Mutating a minibinder against a bacterial HTH cro/C1-type domain-containing protein

Target sequence, possibly one domain of the full protein: MITELNNKQQSKADKELAAYRLRQARIDAGYPTANHASVSFGWSIKTYLQHEEAKRPFNAETALKYSKAFKVSSVWLLGGNADV

Starting binder, 81 residues: MVENLSEEEKKLYINDLKIMVEYAYKKYGKKKPESFDFSTEEGVKKSKEIFIKDFGPKDLGKQFKIYEEYFDIVIEILKNQ

In silico complex, binder last:
């Protein structure tokens, strides 16, 4: 019971950390708006915004896609301790 | 065609273009002319002509085509208003 609640709290925090890091990576890469980045790379703006607004977590495959676009570690995007 | 864009998405494109143009002028140290107008079809067409005079592929690289596409999308959005 307590472990399940803590896991849900950690999962929410992980999703929000990933969204925060994604937004910062986008801006640092020179894309001042989310739609600008999405059009530049051919991504769905609706899906991208769900990830950047922490409405939906993104998996490792998606993190790799974003990491290549924004020149950051995919592990770091997902909340890891890697240097960006 | 803009026919597949929601009203929310149309507003997103217009606002993004404003931000992208401001960003480009700031990044490359150029003074943005005061004649930019993103409120009407004709205003955005004229703004596009100004932007292309100030920035070309040599300045923006692959992003030049993205900026052109954004201008064209916003022109079409405003044409249908």
């Amino acid at each position: 019971m307590i472990t399940e609640l803590n896991n849900k709290q950690q999962s929410k925090a992980d999703k929000e950390l990933a969204a925060y890091r994604l937004r910062q990576a986008r801006i640092d890469a020179g894309y001042p708006t989310a739609n600008h980045a999405s059009v530049s790379f051919g991504w769905s703006i609706k899906t991208y915004l769900q990830h950047e607004e922490a409405k939906r977590p993104f998996n490792a495959e998606t993190a790799l896609k974003y990491s290549k676009a924004f020149k950051v570690s995919s592990v770091w995007l997902l909340g890891g301790n890697a240097d960006v | 065609m803009v026919e597949n864009l929601s009203e929310e998405e149309k507003k997103l494109y217009i606002n993004d273009l404003k931000i992208m143009v401001e960003y480009a002028y700031k990044k490359y140290g150029k003074k943005k002319p005061e004649s930019f107008d993103f409120s009407t079809e004709e205003g955005v067409k004229k703004s596009k002509e100004i932007f292309i005079k100030d920035f070309g592929p040599k300045d923006l690289g692959k992003q030049f085509k993205i900026y052109e596409e954004y201008f064209d999308i916003v022109i079409e959005i405003l044409k249908n208003q």

The site on the target comprised a loop stretch of Gly30, Tyr31, Pro32 and Thr33, along with the helical residues Asn35, His36, Val39, Ser40 and Ile45. All structures and binding effects described here were computational predictions, not measurements. Each mutant was made from the running best and compared with it. At the outset this was the starting binder, which could not be placed reliably on the target.

The first mutant was Y13W + Y23W + I66V, enlarging two aromatics in binder helix 1 and shortening a side chain in helix 3. None of the old residues had dependable contacts. The mutant was disfavored by the calculation. Its placement was also uncertain, leaving no structural explanation.

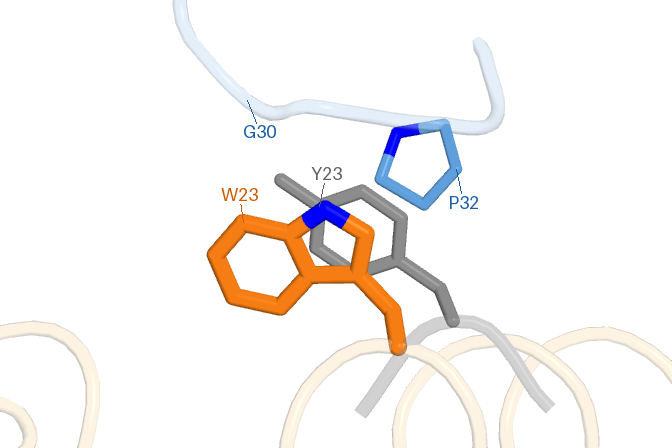
Y23W with target Gly30 and Pro32; in the close-ups, the old side chain is gray, the new one orange and target residues blue. Here and below, any dashes link polar atoms that lie close in one sampled model; the text follows the consensus of the predictions, so the two can differ.

D16H + Q63H + I66Q replaced an acid in helix 1 and an amide in helix 3 with histidines, and made position 66 polar. The original residues had no established partners. This mutant was predicted to bind more weakly. It found no settled position, so the loss could not be traced to any contact.

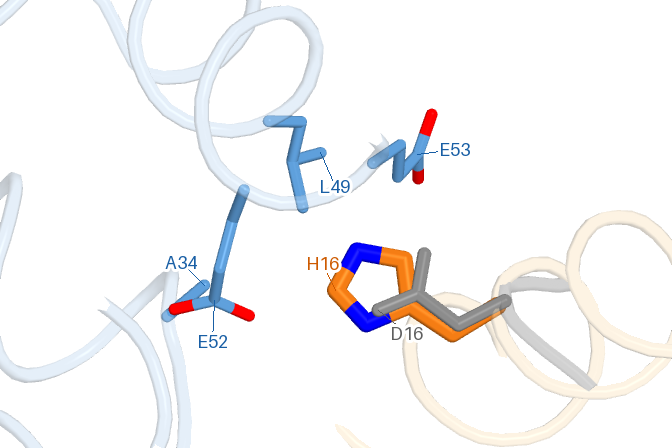
D16H with target Ala34, Leu49, Glu52 and Glu53, the old binder overlaid on the new pose.

Y23W + I66V revisited two earlier mutations while leaving binder Tyr13 intact, again with no known contacts to lose. The pair was inferior by the score. Docking remained uncertain, and the two effects could not be separated.

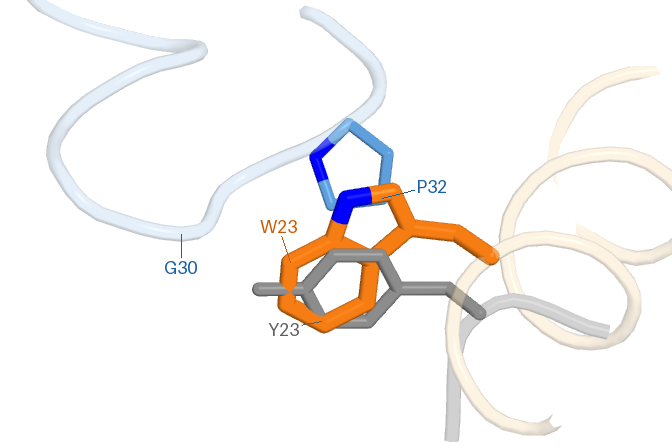
Y23W shown with target Gly30 and Pro32.

L12Q exchanged a helix 1 leucine, whose partners were undefined, for a polar amide. It was predicted to weaken binding. Without a trustworthy arrangement of the two chains, the reason was unclear.

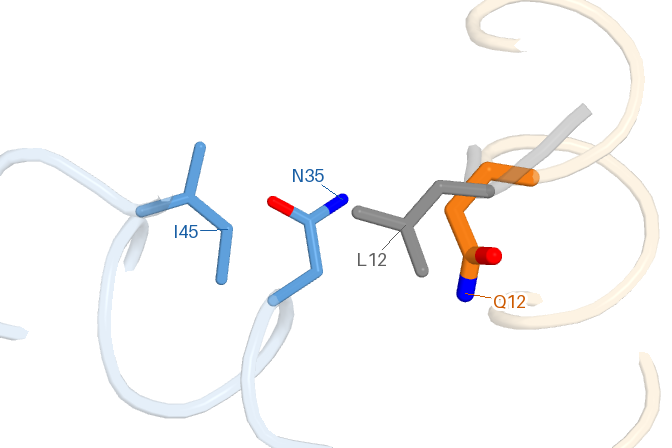
L12Q shown with target Asn35 and Ile45.

Y13W + Y70F + L78Y enlarged the ring at position 13 in helix 1 and, in helix 3, removed the hydroxyl at 70 and added an aromatic at 78. None of the three old side chains had a reliable contact. The modelled interface improved greatly, and this became the running best. The binder now had a defined position, with Trp13 lying against target Asn35, Val39 and Ile45, and Phe70 against Asn35, His36 and Val39. Tyr78 made no lasting contact with the target. The two rings probably covered the nonpolar patch around Val39 together, although the individual contributions were not isolated.

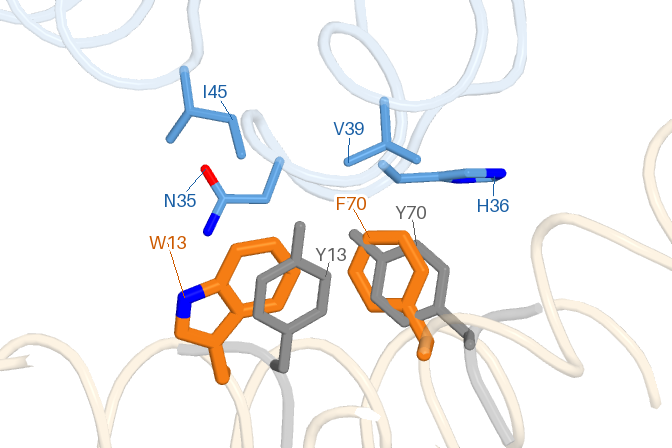
Y70F and Y13W with target Asn35, His36, Val39 and Ile45.

L12Q + I66V was tried on this new background. Binder Leu12 had grazed target Asn35 and Leu49, while Ile66 had rested on Val39 and Ser40. The calculation favored the pair, which was carried forward. Gln12 only brushed Asn35, Val66 kept just the Ser40 contact, and binder Asp16 lost a hydrogen bond to target Thr33. These thinner contacts did not explain the gain. Both mutations had appeared in disfavored mutants before the binder had a defined position, which suggested that their effects depended on the background.

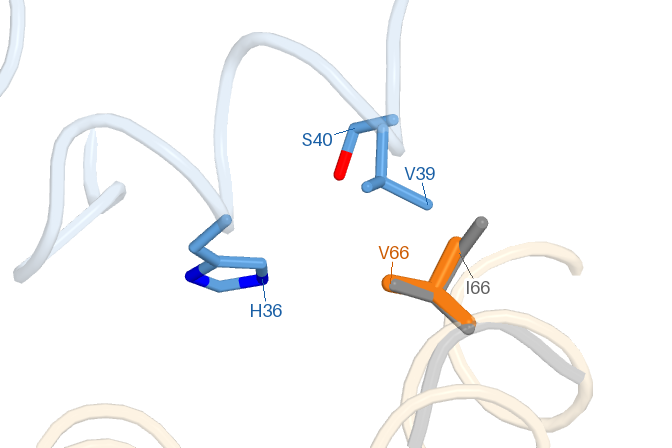
I66V with target His36, Val39 and Ser40.

M1W + Y23N altered the binder's N-terminal loop, where Met1 had skimmed target Ile45, and helix 1, where Tyr23 had lain against Gly30 and Pro32. The mutant was predicted to bind far more weakly. The binder adopted a different pose, with Trp1 against target Lys46 and Asn23 just reaching His36. Losing the ring over the proline may have released that end of the interface, but the new tryptophan could also have driven the shift.

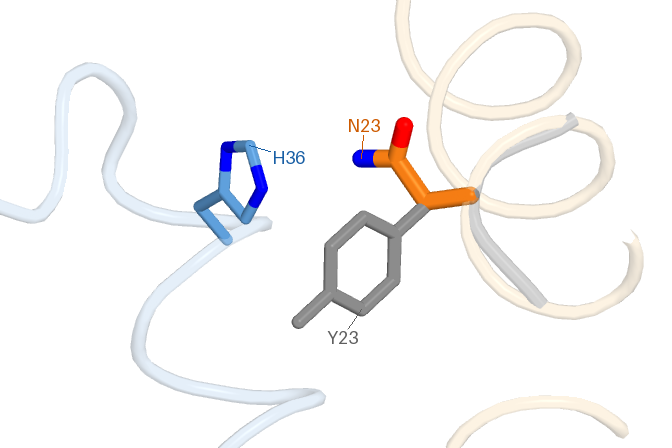
Y23N with target His36, the old binder overlaid on the new pose.

Y23W alone gave a larger ring to the binder position that covered target Gly30 and Pro32. The modelled interface deteriorated. Trp23 met the same two residues, and binder Tyr67 settled more closely against target His36. Aromatic faces generally suit proline and the exposed backbone of glycine, but the indole reached no new partner and perhaps fitted this loop less well than tyrosine.

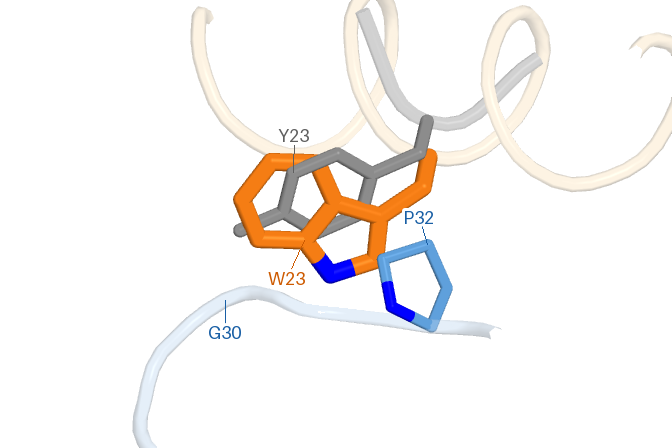
Y23W beside target Gly30 and Pro32.

M1I + F70Y changed the methionine that lightly touched target Ile45 and restored the hydroxyl to the ring lying on Asn35, His36 and Val39. The calculation strongly disfavored it. The binder could no longer be placed with confidence. A hydroxyl buried without a hydrogen-bond partner is costly, which could explain a preference for Phe70, though M1I was not tested separately.

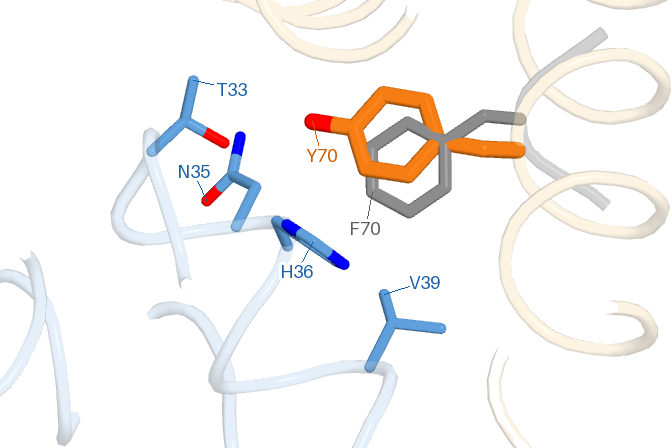
F70Y with target Thr33, Asn35, His36 and Val39.

M1V + V66H shortened binder Met1, at the edge of target Ile45, and put an imidazole where Val66 had rested on Ser40. This combination was predicted to weaken binding sharply, and no dependable pose remained. Histidine may have been too bulky or polar for the space beside Ser40, with the caveat that position 1 changed as well.

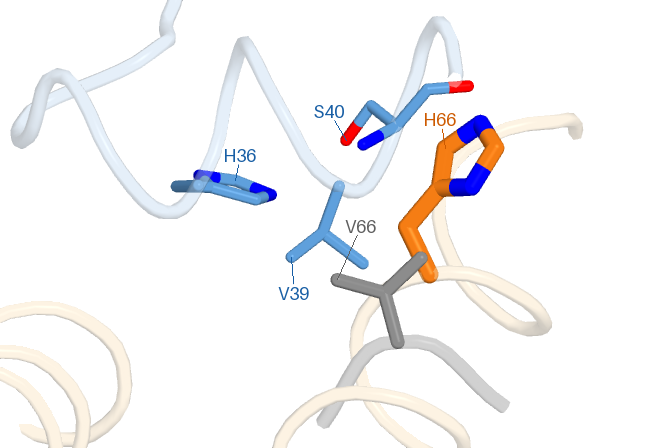
V66H with target His36, Val39 and Ser40.

Q12M + W13Q + E69D changed three binder residues. Gln12 had brushed target Asn35, Trp13 had covered Asn35, Val39 and Ile45, and Glu69 in helix 3 had grazed Val39. The result was far inferior by the score. Met12 pressed against Asn35, and binder Asp16 regained its hydrogen bond to target Thr33. However, Gln13 kept only a faint contact with Asn35, and Asp69 had no steady partner. The likeliest cause was the loss of the indole, which had shielded the target's valine and isoleucine.

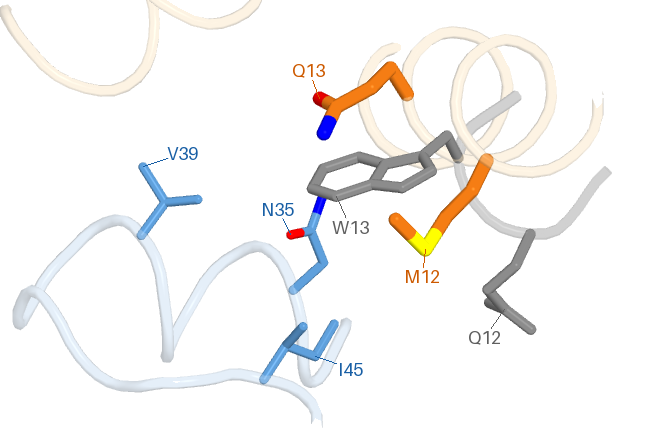
W13Q and Q12M with target Asn35, Val39 and Ile45.

W13F + D16P + Y23F lay entirely in binder helix 1. Trp13 had spanned target Asn35, Val39 and Ile45, Asp16 had leaned on Thr33 and hydrogen-bonded to Asn35, and Tyr23 had covered Gly30 and Pro32. The modelled interface deteriorated severely, to the point that the placement became unreliable. Proline was an obvious suspect, since it removed the hydrogen-bonding side chain and tends to break helices. The two phenylalanines could not be judged separately.

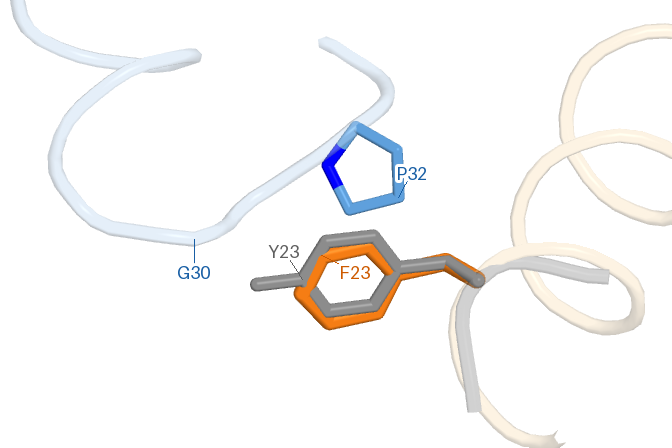
Y23F with target Gly30 and Pro32.

W13Y + D59F + F70Y returned both rings flanking target Val39 to tyrosine, including the one that reached Ile45 and the one that met His36. It also replaced Asp59, a binder loop residue with no steady target contact. The mutant was predicted to bind much more weakly and had no well-defined pose. This was consistent with the Trp13 and Phe70 pair holding the binder in place, although an exposed Phe59 may have added to the loss.

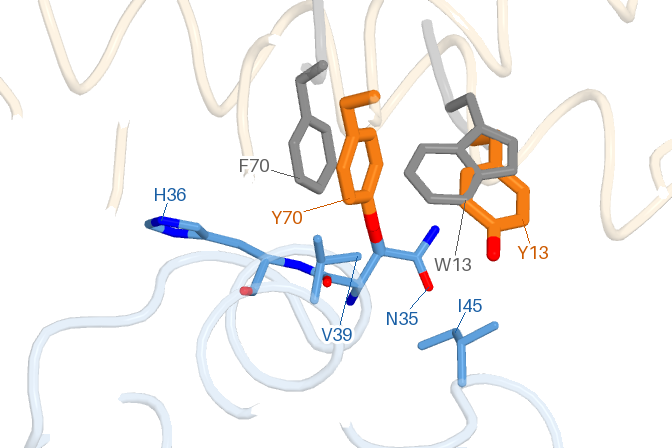
F70Y and W13Y with target Asn35, His36, Val39 and Ile45.

D16E + F70M lengthened the binder acid that met target Thr33 and Asn35, and substituted a flexible chain for the ring on Asn35, His36 and Val39. It was heavily disfavored by the calculation. The new contacts could not be assigned reliably. An extra methylene may have misplaced the carboxylate, and methionine may have been a poor substitute for a flat, rigid ring.

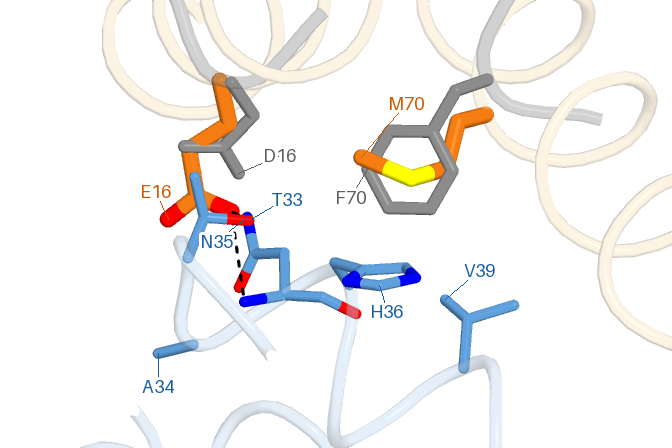
D16E and F70M with target Thr33, Ala34, Asn35, His36 and Val39.

Y67Q changed a single residue in binder helix 3, a tyrosine that had only grazed target His36. It was predicted to weaken binding greatly, and the pose became uncertain. So light a contact did not account for so large a loss. Tyr67 may have supported the binder's own fold or positioned neighboring interface side chains.

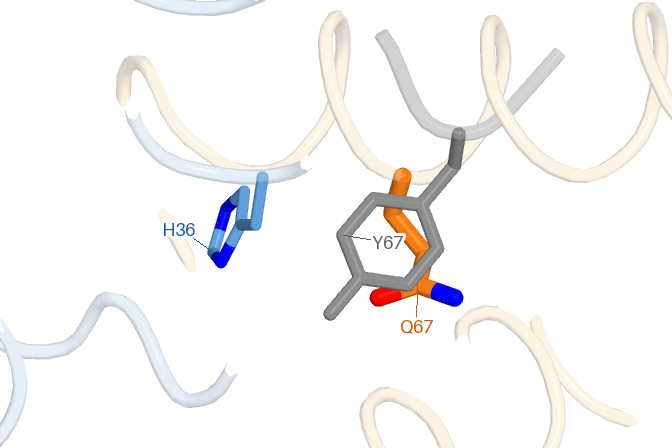
Y67Q shown with target His36.

M20I + Q63Y + V66F altered the binder residues facing target His36 and Ser40. Met20 in helix 1 had lain against His36, Gln63 had hydrogen-bonded to both, and Val66 had rested on Ser40. By the score, the mutant was much inferior, and it lacked a credible docked position. Two added rings could have crowded this polar patch while removing the glutamine's hydrogen bonds, and a branched Ile20 might not have reached the histidine.

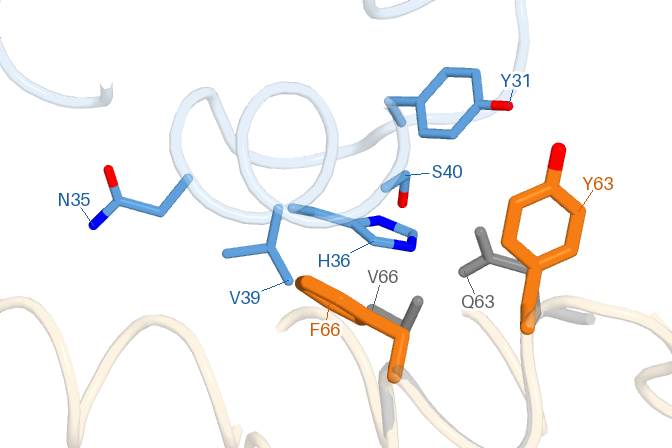
Q63Y and V66F with target Tyr31, Asn35, His36, Val39 and Ser40, the mutant overlaid on the earlier design's pose.

E69F put an aromatic in place of the binder glutamate that had skimmed target Val39. It was predicted to strengthen binding and became the running best. Phe69 sat firmly against Val39, joining Trp13 and Phe70 around that residue. A nonpolar ring probably suited the valine's methyl groups better than a charged side chain, in keeping with the lack of contact from the shorter Asp69.

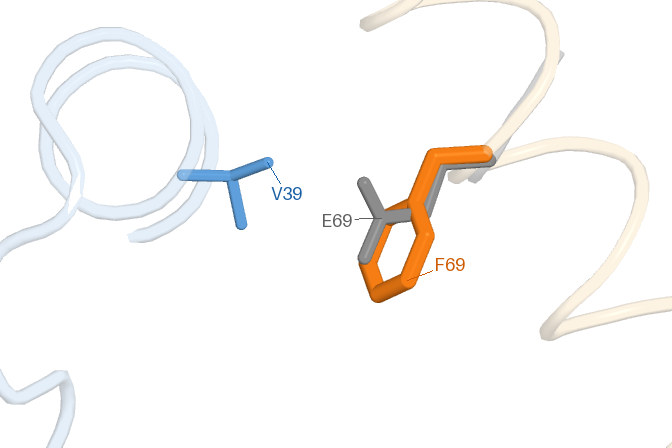
E69F shown with target Val39.

The overall best design carried L12Q + Y13W + I66V + E69F + Y70F + L78Y. It was far superior to the starting binder by the score, and its interface was predicted with confidence.

Final sequence: MVENLSEEEKKQWINDLKIMVEYAYKKYGKKKPESFDFSTEEGVKKSKEIFIKDFGPKDLGKQFKVYEFFFDIVIEIYKNQ

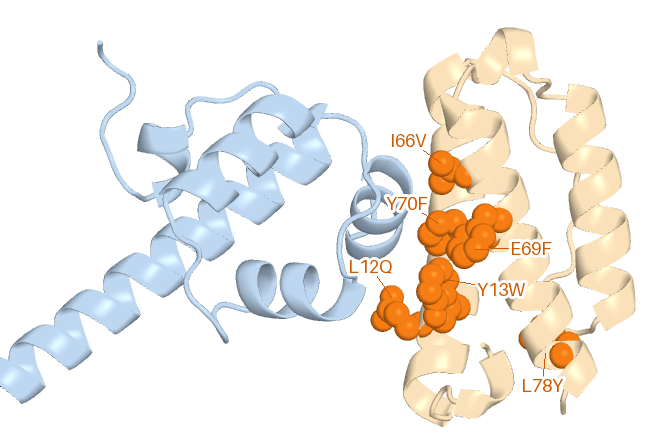
The whole final complex, with the target pale blue, the binder pale orange and the side chains that differ from the start as orange spheres.

The predictions favored a binder that surrounded target Val39 with aromatic side chains from two helices: Trp13 extending to Asn35 and Ile45, Phe70 extending to Asn35 and His36, and Phe69 on the valine itself. Of these, only Phe69 was tested alone. Beside this cluster, the favored design met polar target residues with Asp16, hydrogen-bonded to Asn35, and Gln63, hydrogen-bonded to His36 and Ser40. The remaining contacts came from Met20 on His36, a compact Val66 on Ser40, Ile19 on Pro32 and Thr33, and Tyr23 on Gly30 and Pro32.

Single mutations argued against tryptophan at binder position 23 and glutamine at 67, and for a nonpolar ring over an acid at 69. With less certainty, because the changes came in groups, the predictions also argued against smaller side chains at 13, tyrosine or methionine at 70, rings at 63 or 66, and proline or a longer acid at 16.